The target is Ferredoxin-3 from Desulfitobacteriaceae: MIDCRTFGGFSWTPLYVETIDKDKCFGCGRCVKLCVQKCLGLESFEDDEGTERHVAVIVSKDQCIGCQSCGSVCVRKAHTFKAKSA

The starting nanobody, numbered sequentially like the target, is: QVQLVESGGGLVQAGGSLRLSCAASGSITSIVEMGWYRQAPGKQRELVAAIYSHGTILYADSVKGRFTISRDNAKNTVYLQMNSLKPGDTAVYYCNLDRLRYYYIYEYWGQGTQVTVSS

A model of the two together, with the target as the first chain:
Amino acid sequence: MIDCRTFGGFSWTPLYVETIDKDKCFGCGRCVKLCVQKCLGLESFEDDEGTERHVAVIVSKDQCIGCQSCGSVCVRKAHTFKAKSA
Amino acid sequence: QVQLVESGGGLVQAGGSLRLSCAASGSITSIVEMGWYRQAPGKQRELVAAIYSHGTILYADSVKGRFTISRDNAKNTVYLQMNSLKPGDTAVYYCNLDRLRYYYIYEYWGQGTQVTVSS
Repeated sequence: MIDCRTFGGFSWTPLYVETIDKDKCFGCGRCVKLCVQKCLGLESFEDDEGTERHVAVIVSKDQCIGCQSCGSVCVRKAHTFKAKSA
Repeated sequence: QVQLVESGGGLVQAGGSLRLSCAASGSITSIVEMGWYRQAPGKQRELVAAIYSHGTILYADSVKGRFTISRDNAKNTVYLQMNSLKPGDTAVYYCNLDRLRYYYIYEYWGQGTQVTVSS
């Protein structure tokens, strides 16, 4: 049984990346660059007017450690997070 | 594989204006973002302005209303019009380009151009 605590002993709960809201994300890539576990990437798509856009996507959820840093750097609050099932 | 060439820096009196240019050449496909960052002595590099492929623009709070970023897509060139310059704007200004290949973002940086604002 692994106890999740900081070095100083404060409780910490991992919350793993669950979804990225396509309507909020404008594809800046900050969360992708930040994620050292490489859980995220960018994809290109065309909007209704034919303009190329980008969106962050979850490419490897298995590598997520639940740090939530991707949510903290997102200026659009596009990420949701969920605890691992017991 | 991407070269960024900045121009337009220099010495200017407070209240003056400068226009920076950055031309991108080489393997320029799938651009995510082009923009300007600056670094003053003893400080970390900070965002000044960025323009994304779909047209969204972000400015640092300290430059809003004074600086304007624009892009000529045909030339893969980004401009920074800097008006009402203050001594606090003194820094090396770096052009930046983010490019997407598959899922991965590749960053490219210019060598920087010095902007000095005298009082």

All structures and binding outcomes here are computer predictions, not measurements.

The first variant is V32T+Y103F. The binder's V32, in CDR1, packs against target L42 and H54, while Y103, in CDR3, touches target G41, E43, V57 and V59 and makes a backbone hydrogen bond with L42. The pair is predicted to be deleterious. T32 keeps both contacts, and F103 keeps the backbone bond but leaves G41 and E43. Either the added polarity at 32 or the missing hydroxyl at 103 could be responsible.

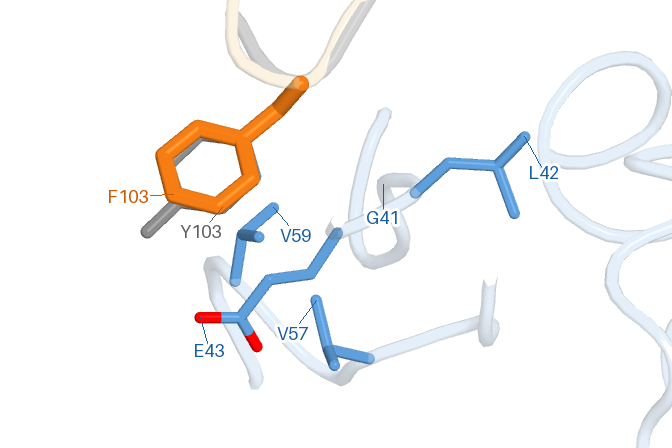
Y103F beside target G41, L42, E43, V57 and V59, with the old side chain gray, the new one orange and the target blue. These views use one predicted model apiece and draw its polar contacts as dashes; the description keeps to bonds found in a majority of the models.

Y104R replaces a CDR3 tyrosine that has no steady target contact. It outperforms the start in silico and becomes the working design. R104 packs against target K38. Their like charges should repel, so any benefit may come from the long side chain reaching the surface.

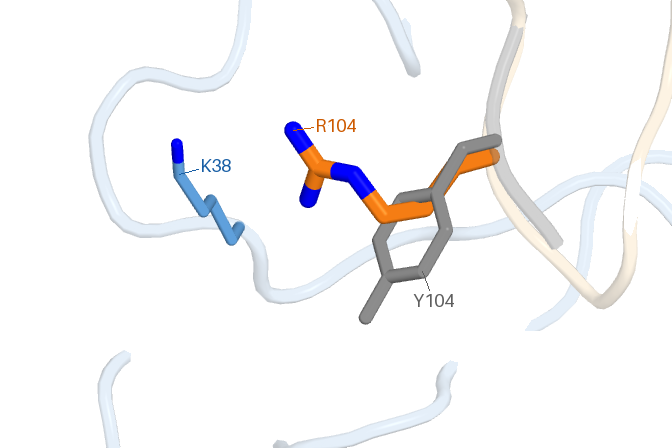
Y104R near target K38.

V32T+L58I+Y103V revisits V32 and Y103, which now hydrogen-bonds to target E43, and changes CDR2's L58, which rests on target F26. The variant comes out far behind in the prediction. I58 still meets F26, but T32 loses target L42, V103 loses E43 and V57, and binder E107 loses its salt bridge to target K33. The smaller residue at 103 may fit poorly, though its effect is not isolated.

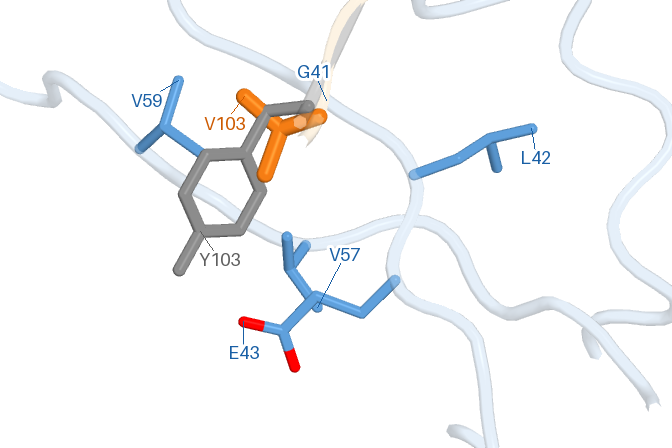
Y103V with target G41, L42, E43, V57 and V59.

H54Y enlarges a CDR2 histidine that lies against target F26 and R53. Predicted binding is weaker. Y54 packs on R53 and hydrogen-bonds to it but leaves F26, suggesting that the larger ring sits less well in this version of the loop.

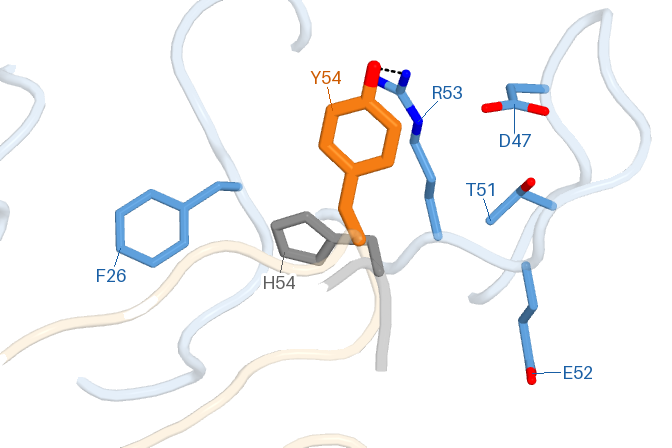
H54Y near target F26, E52 and R53.

E107T removes the CDR3 glutamate that packs and forms a salt bridge with target K33. The change is predicted to be neutral and is not kept. T107 only grazes K33, so the bridge seems dispensable, perhaps because binder D98 can also pair with that lysine.

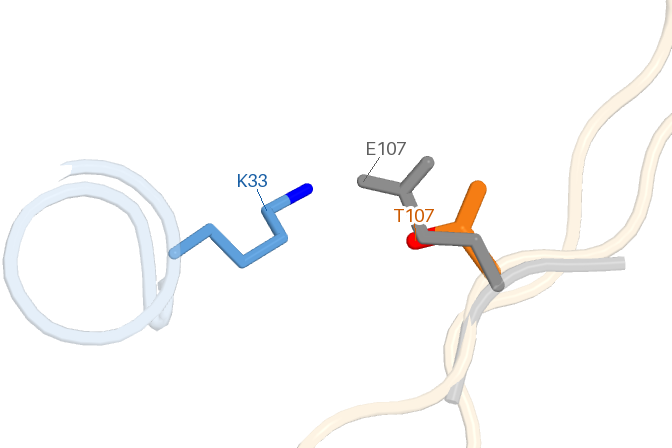
E107T beside target K33.

V32W+L100M+E107D alters V32, on target L42 and H54, CDR3's L100, on target L42 and E43, and E107, on target K33. It underperforms badly in silico. The model cannot place this binder reliably, so its contacts are unknown. A bulky tryptophan may crowd the valine's site, but the other mutations could contribute.

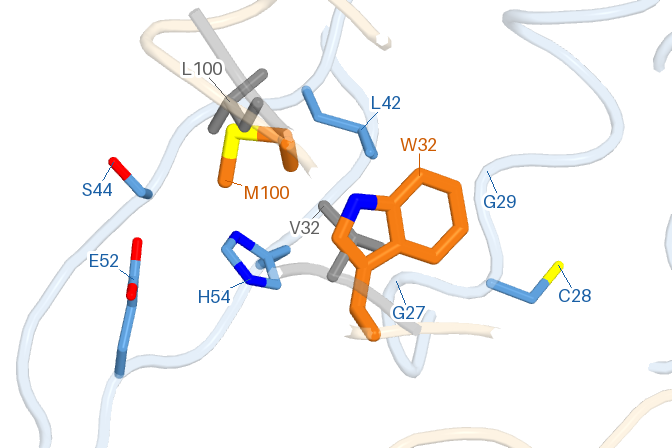
V32W and L100M near target C28, L42 and H54.

H54Y+Y106D again replaces the histidine on target F26 and R53, along with a CDR3 tyrosine that lacks steady contact. The combination is predicted to bind more weakly. Y54 touches only R53, and D106 makes no lasting contact, so the aspartate apparently does not offset the tyrosine's cost.

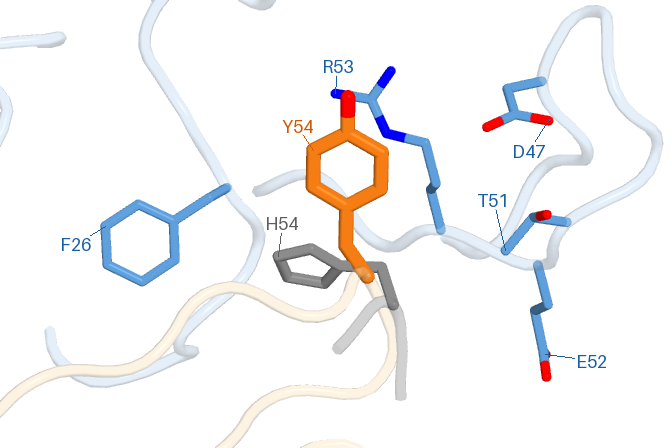
H54Y with target F26, E52 and R53.

In L58F+Y102W+I105V, the binder's L58 starts on target F26, Y102 has no regular partner, and CDR3's I105 nestles against target G29, V32, K33 and L42. The prediction puts this variant far behind. F58 retains F26 and W102 finds no partner, while V105 no longer reaches G29. Losing a carbon there may loosen the packing, although either enlarged ring could also be at fault.

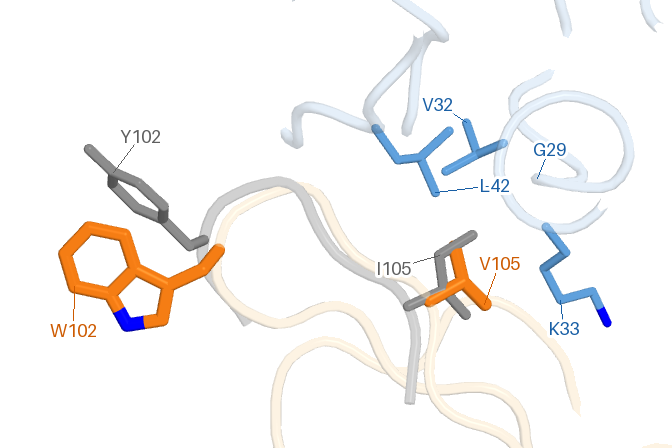
I105V and Y102W with target G29, V32, K33 and L42.

Y52M+H54D+E107K changes CDR2's Y52, on target F26 and C28, its H54, on target F26 and R53, and E107, paired with target K33. It is predicted to be strongly deleterious. No dependable binding arrangement emerges. Removing two rings from around F26 and placing a lysine near K33 are both plausible causes.

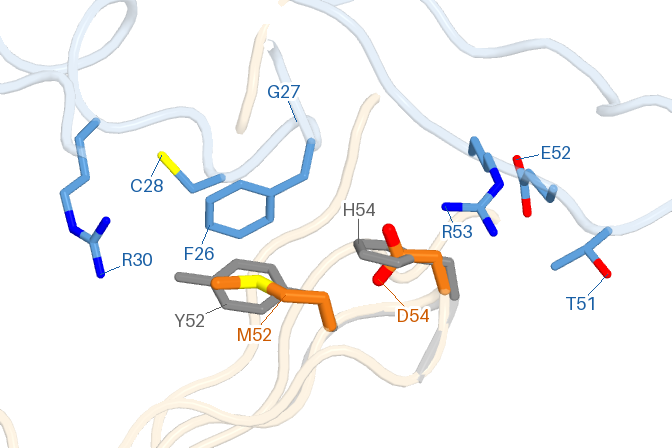
H54D and Y52M, laid onto the earlier pose, near target F26, C28 and R53.

S53D+T56I+Y106D replaces CDR2's S53, which hydrogen-bonds to target H54, its T56, which touches target F26, and the non-contacting Y106. This variant comes out ahead in the prediction and becomes the working design. D53 packs on target R53 and hydrogen-bonds to both the side chain and backbone of target H54. I56 stays on F26, and D106 remains unengaged. Binder H54 leaves F26, but in CDR1, S30 gains hydrogen bonds to target E52 and H54, and V32 reaches target C28. An acid beside an arginine and a hydrophobic residue on a phenylalanine could both help.

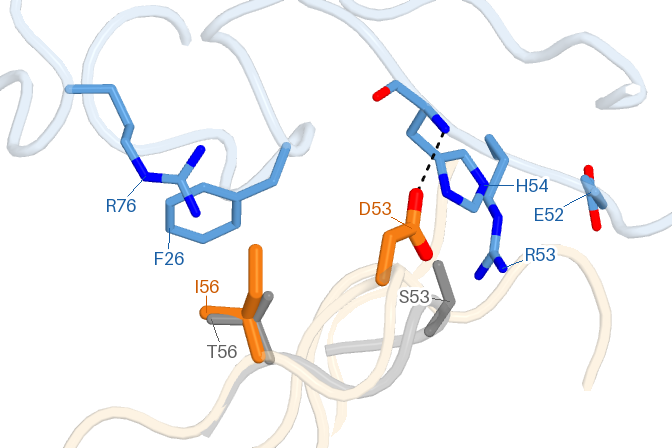
S53D and T56I near target F26, R53 and H54, with the old binder laid onto the new pose.

D53S+H54R+R99I changes D53, on target R53 and H54, its neighbour H54, on target R53, and CDR3's R99, which has no persistent contact. Modelled binding is much weaker. S53 keeps only a hydrogen bond to target H54, and I99 stays unengaged. R54 touches target F26 and R53 but brings two positive charges together just as the neighbouring acid is removed, a probable source of repulsion.

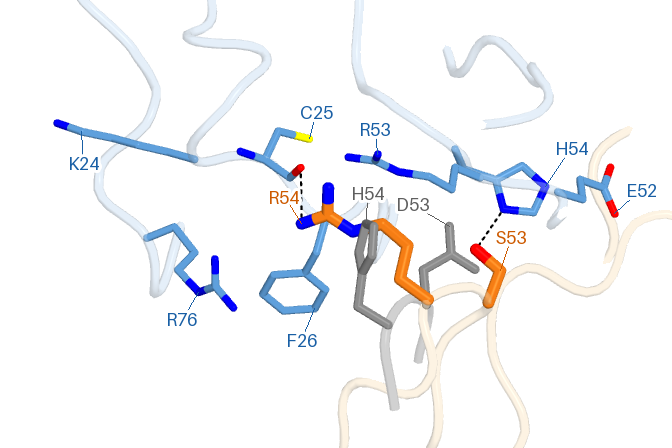
D53S and H54R with target F26, R53 and H54.

D53S+I56T reverts the binder residues that meet target R53 and H54, and F26, respectively. It underperforms in silico. S53 hydrogen-bonds to target H54 and the E52 backbone, and T56 still touches F26, but the new contacts of binder S30 and V32 disappear. Because D106 remains, the earlier gain probably owes something to the CDR2 pair.

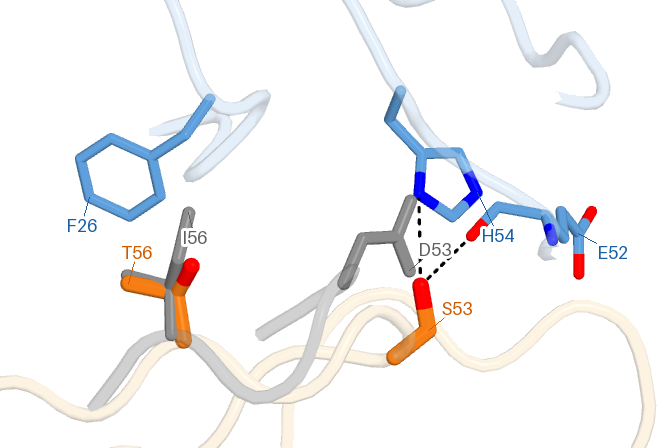
D53S and I56T near target F26, E52 and H54, with the old binder laid onto the new pose.

H54Y+R101K replaces the binder histidine, now packed only on target R53, and a CDR3 arginine without steady contact. The pair is predicted to be beneficial and is carried forward. This time Y54 touches both F26 and R53, while K101 makes no lasting contact. D53 and I56 may have repositioned the loop to suit tyrosine, though a contribution from K101 cannot be excluded.

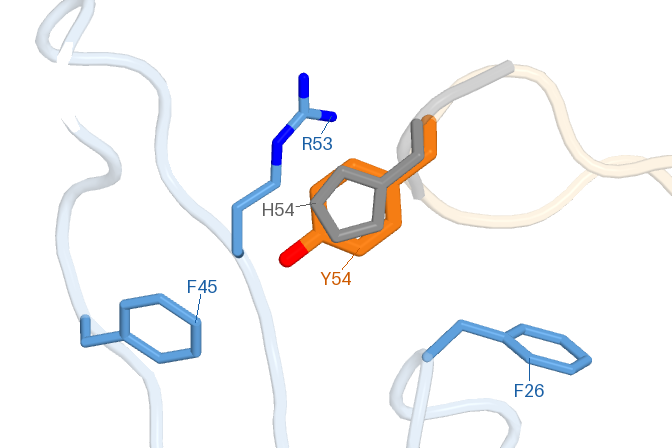
H54Y with target F26, F45 and R53.

S30I+Y54P removes the serine bonded to target E52 and H54 and the tyrosine on target F26 and R53. The variant falls far behind in the prediction. I30 merely packs on H54, and P54 touches T51 and R53 but not F26. Isoleucine cannot replace the hydroxyl's bonds, and proline may distort CDR2.

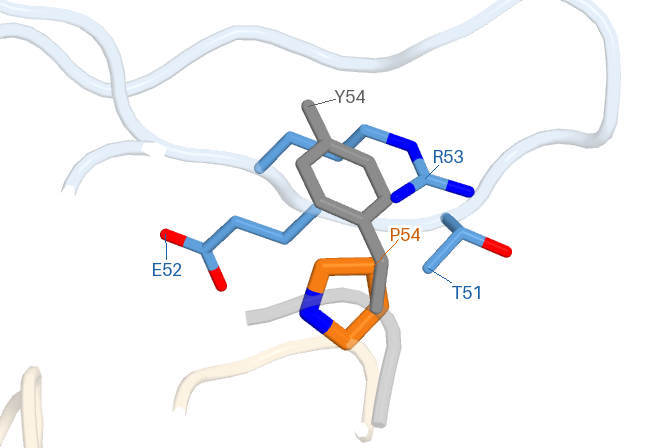
Y54P near target T51, E52 and R53, with the old binder laid onto the new pose.

S30H+D53S+R104Y alters S30, bonded to target E52 and H54, D53, on target R53 and H54, and R104, which now hydrogen-bonds to the backbone of target L40. It is predicted to bind much more weakly. H30 bonds only to E52, S53 only to H54, and Y104 has no steady partner. The loss may reflect thinner polar contacts in all three loops.

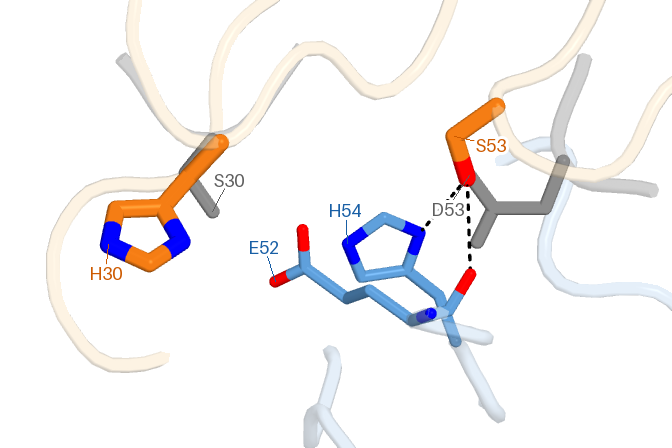
D53S and S30H near target E52 and H54, with the old binder laid onto the new pose.

S30R lengthens the serine that hydrogen-bonds to target E52 and H54. Predicted binding is about unchanged, so the working design stands. R30 forms a salt bridge with E52 and a hydrogen bond to target S44. These may compensate for losing the H54 bond, along with binder V32's contact with target C28 and L100's with target E43 and S44.

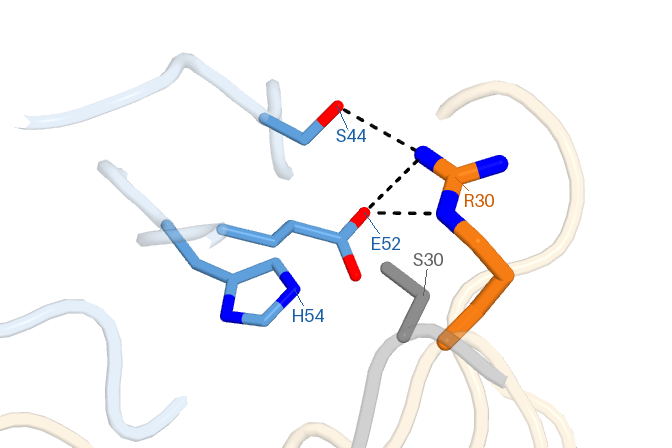
S30R with target S44, E52 and H54.

D53S on its own removes the aspartate that packs on target R53 and bonds twice to target H54. It is predicted to be strongly deleterious. S53 loses R53 and the bond to the H54 backbone, while binder S30 loses target H54 and V32 loses target C28. This isolates the aspartate's value, which probably includes holding neighbouring CDR1 against the target.

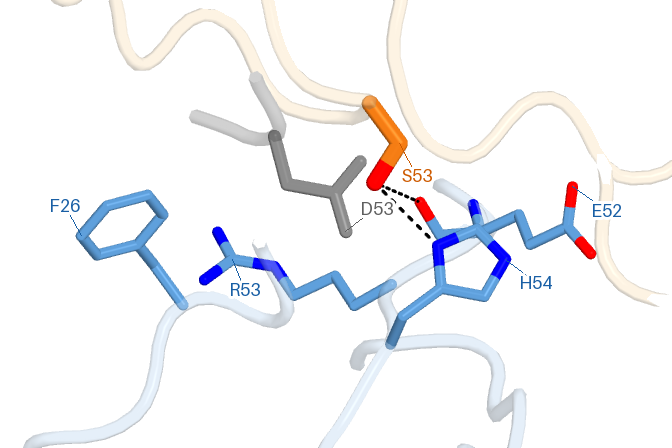
D53S with target F26, E52, R53 and H54.

The best design carries S53D+H54Y+T56I+R101K+Y104R+Y106D and far outperforms the start in silico, with a confidently predicted interface: QVQLVESGGGLVQAGGSLRLSCAASGSITSIVEMGWYRQAPGKQRELVAAIYDYGIILYADSVKGRFTISRDNAKNTVYLQMNSLKPGDTAVYYCNLDRLKYYRIDEYWGQGTQVTVSS

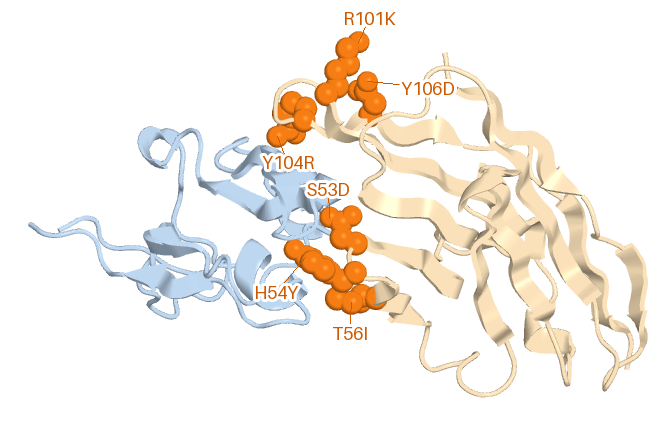
The final complex, with the target pale blue, the binder pale orange and side chains that differ from the start as orange spheres.

The predictions favor a binder with aspartate at 53, facing target R53 and H54, and aromatic or hydrophobic residues around target F26: Y52, I56 and Y54, the last favored only in the later background. Binder V32, L100 and I105 supply aliphatic packing around target L42, while Y103 bonds to its backbone and R104 reaches that of target L40. Position 30 accepts serine or arginine as a polar partner for target E52. Binder E33, D98 and E107 pair with target K33, though E107 can be spared.

The modelled outcomes argue most clearly against returning to serine at 53. With less certainty, because the mutations came in groups, they also discourage threonine or tryptophan at 32, arginine, aspartate or proline at 54, and smaller side chains at 103 and 105.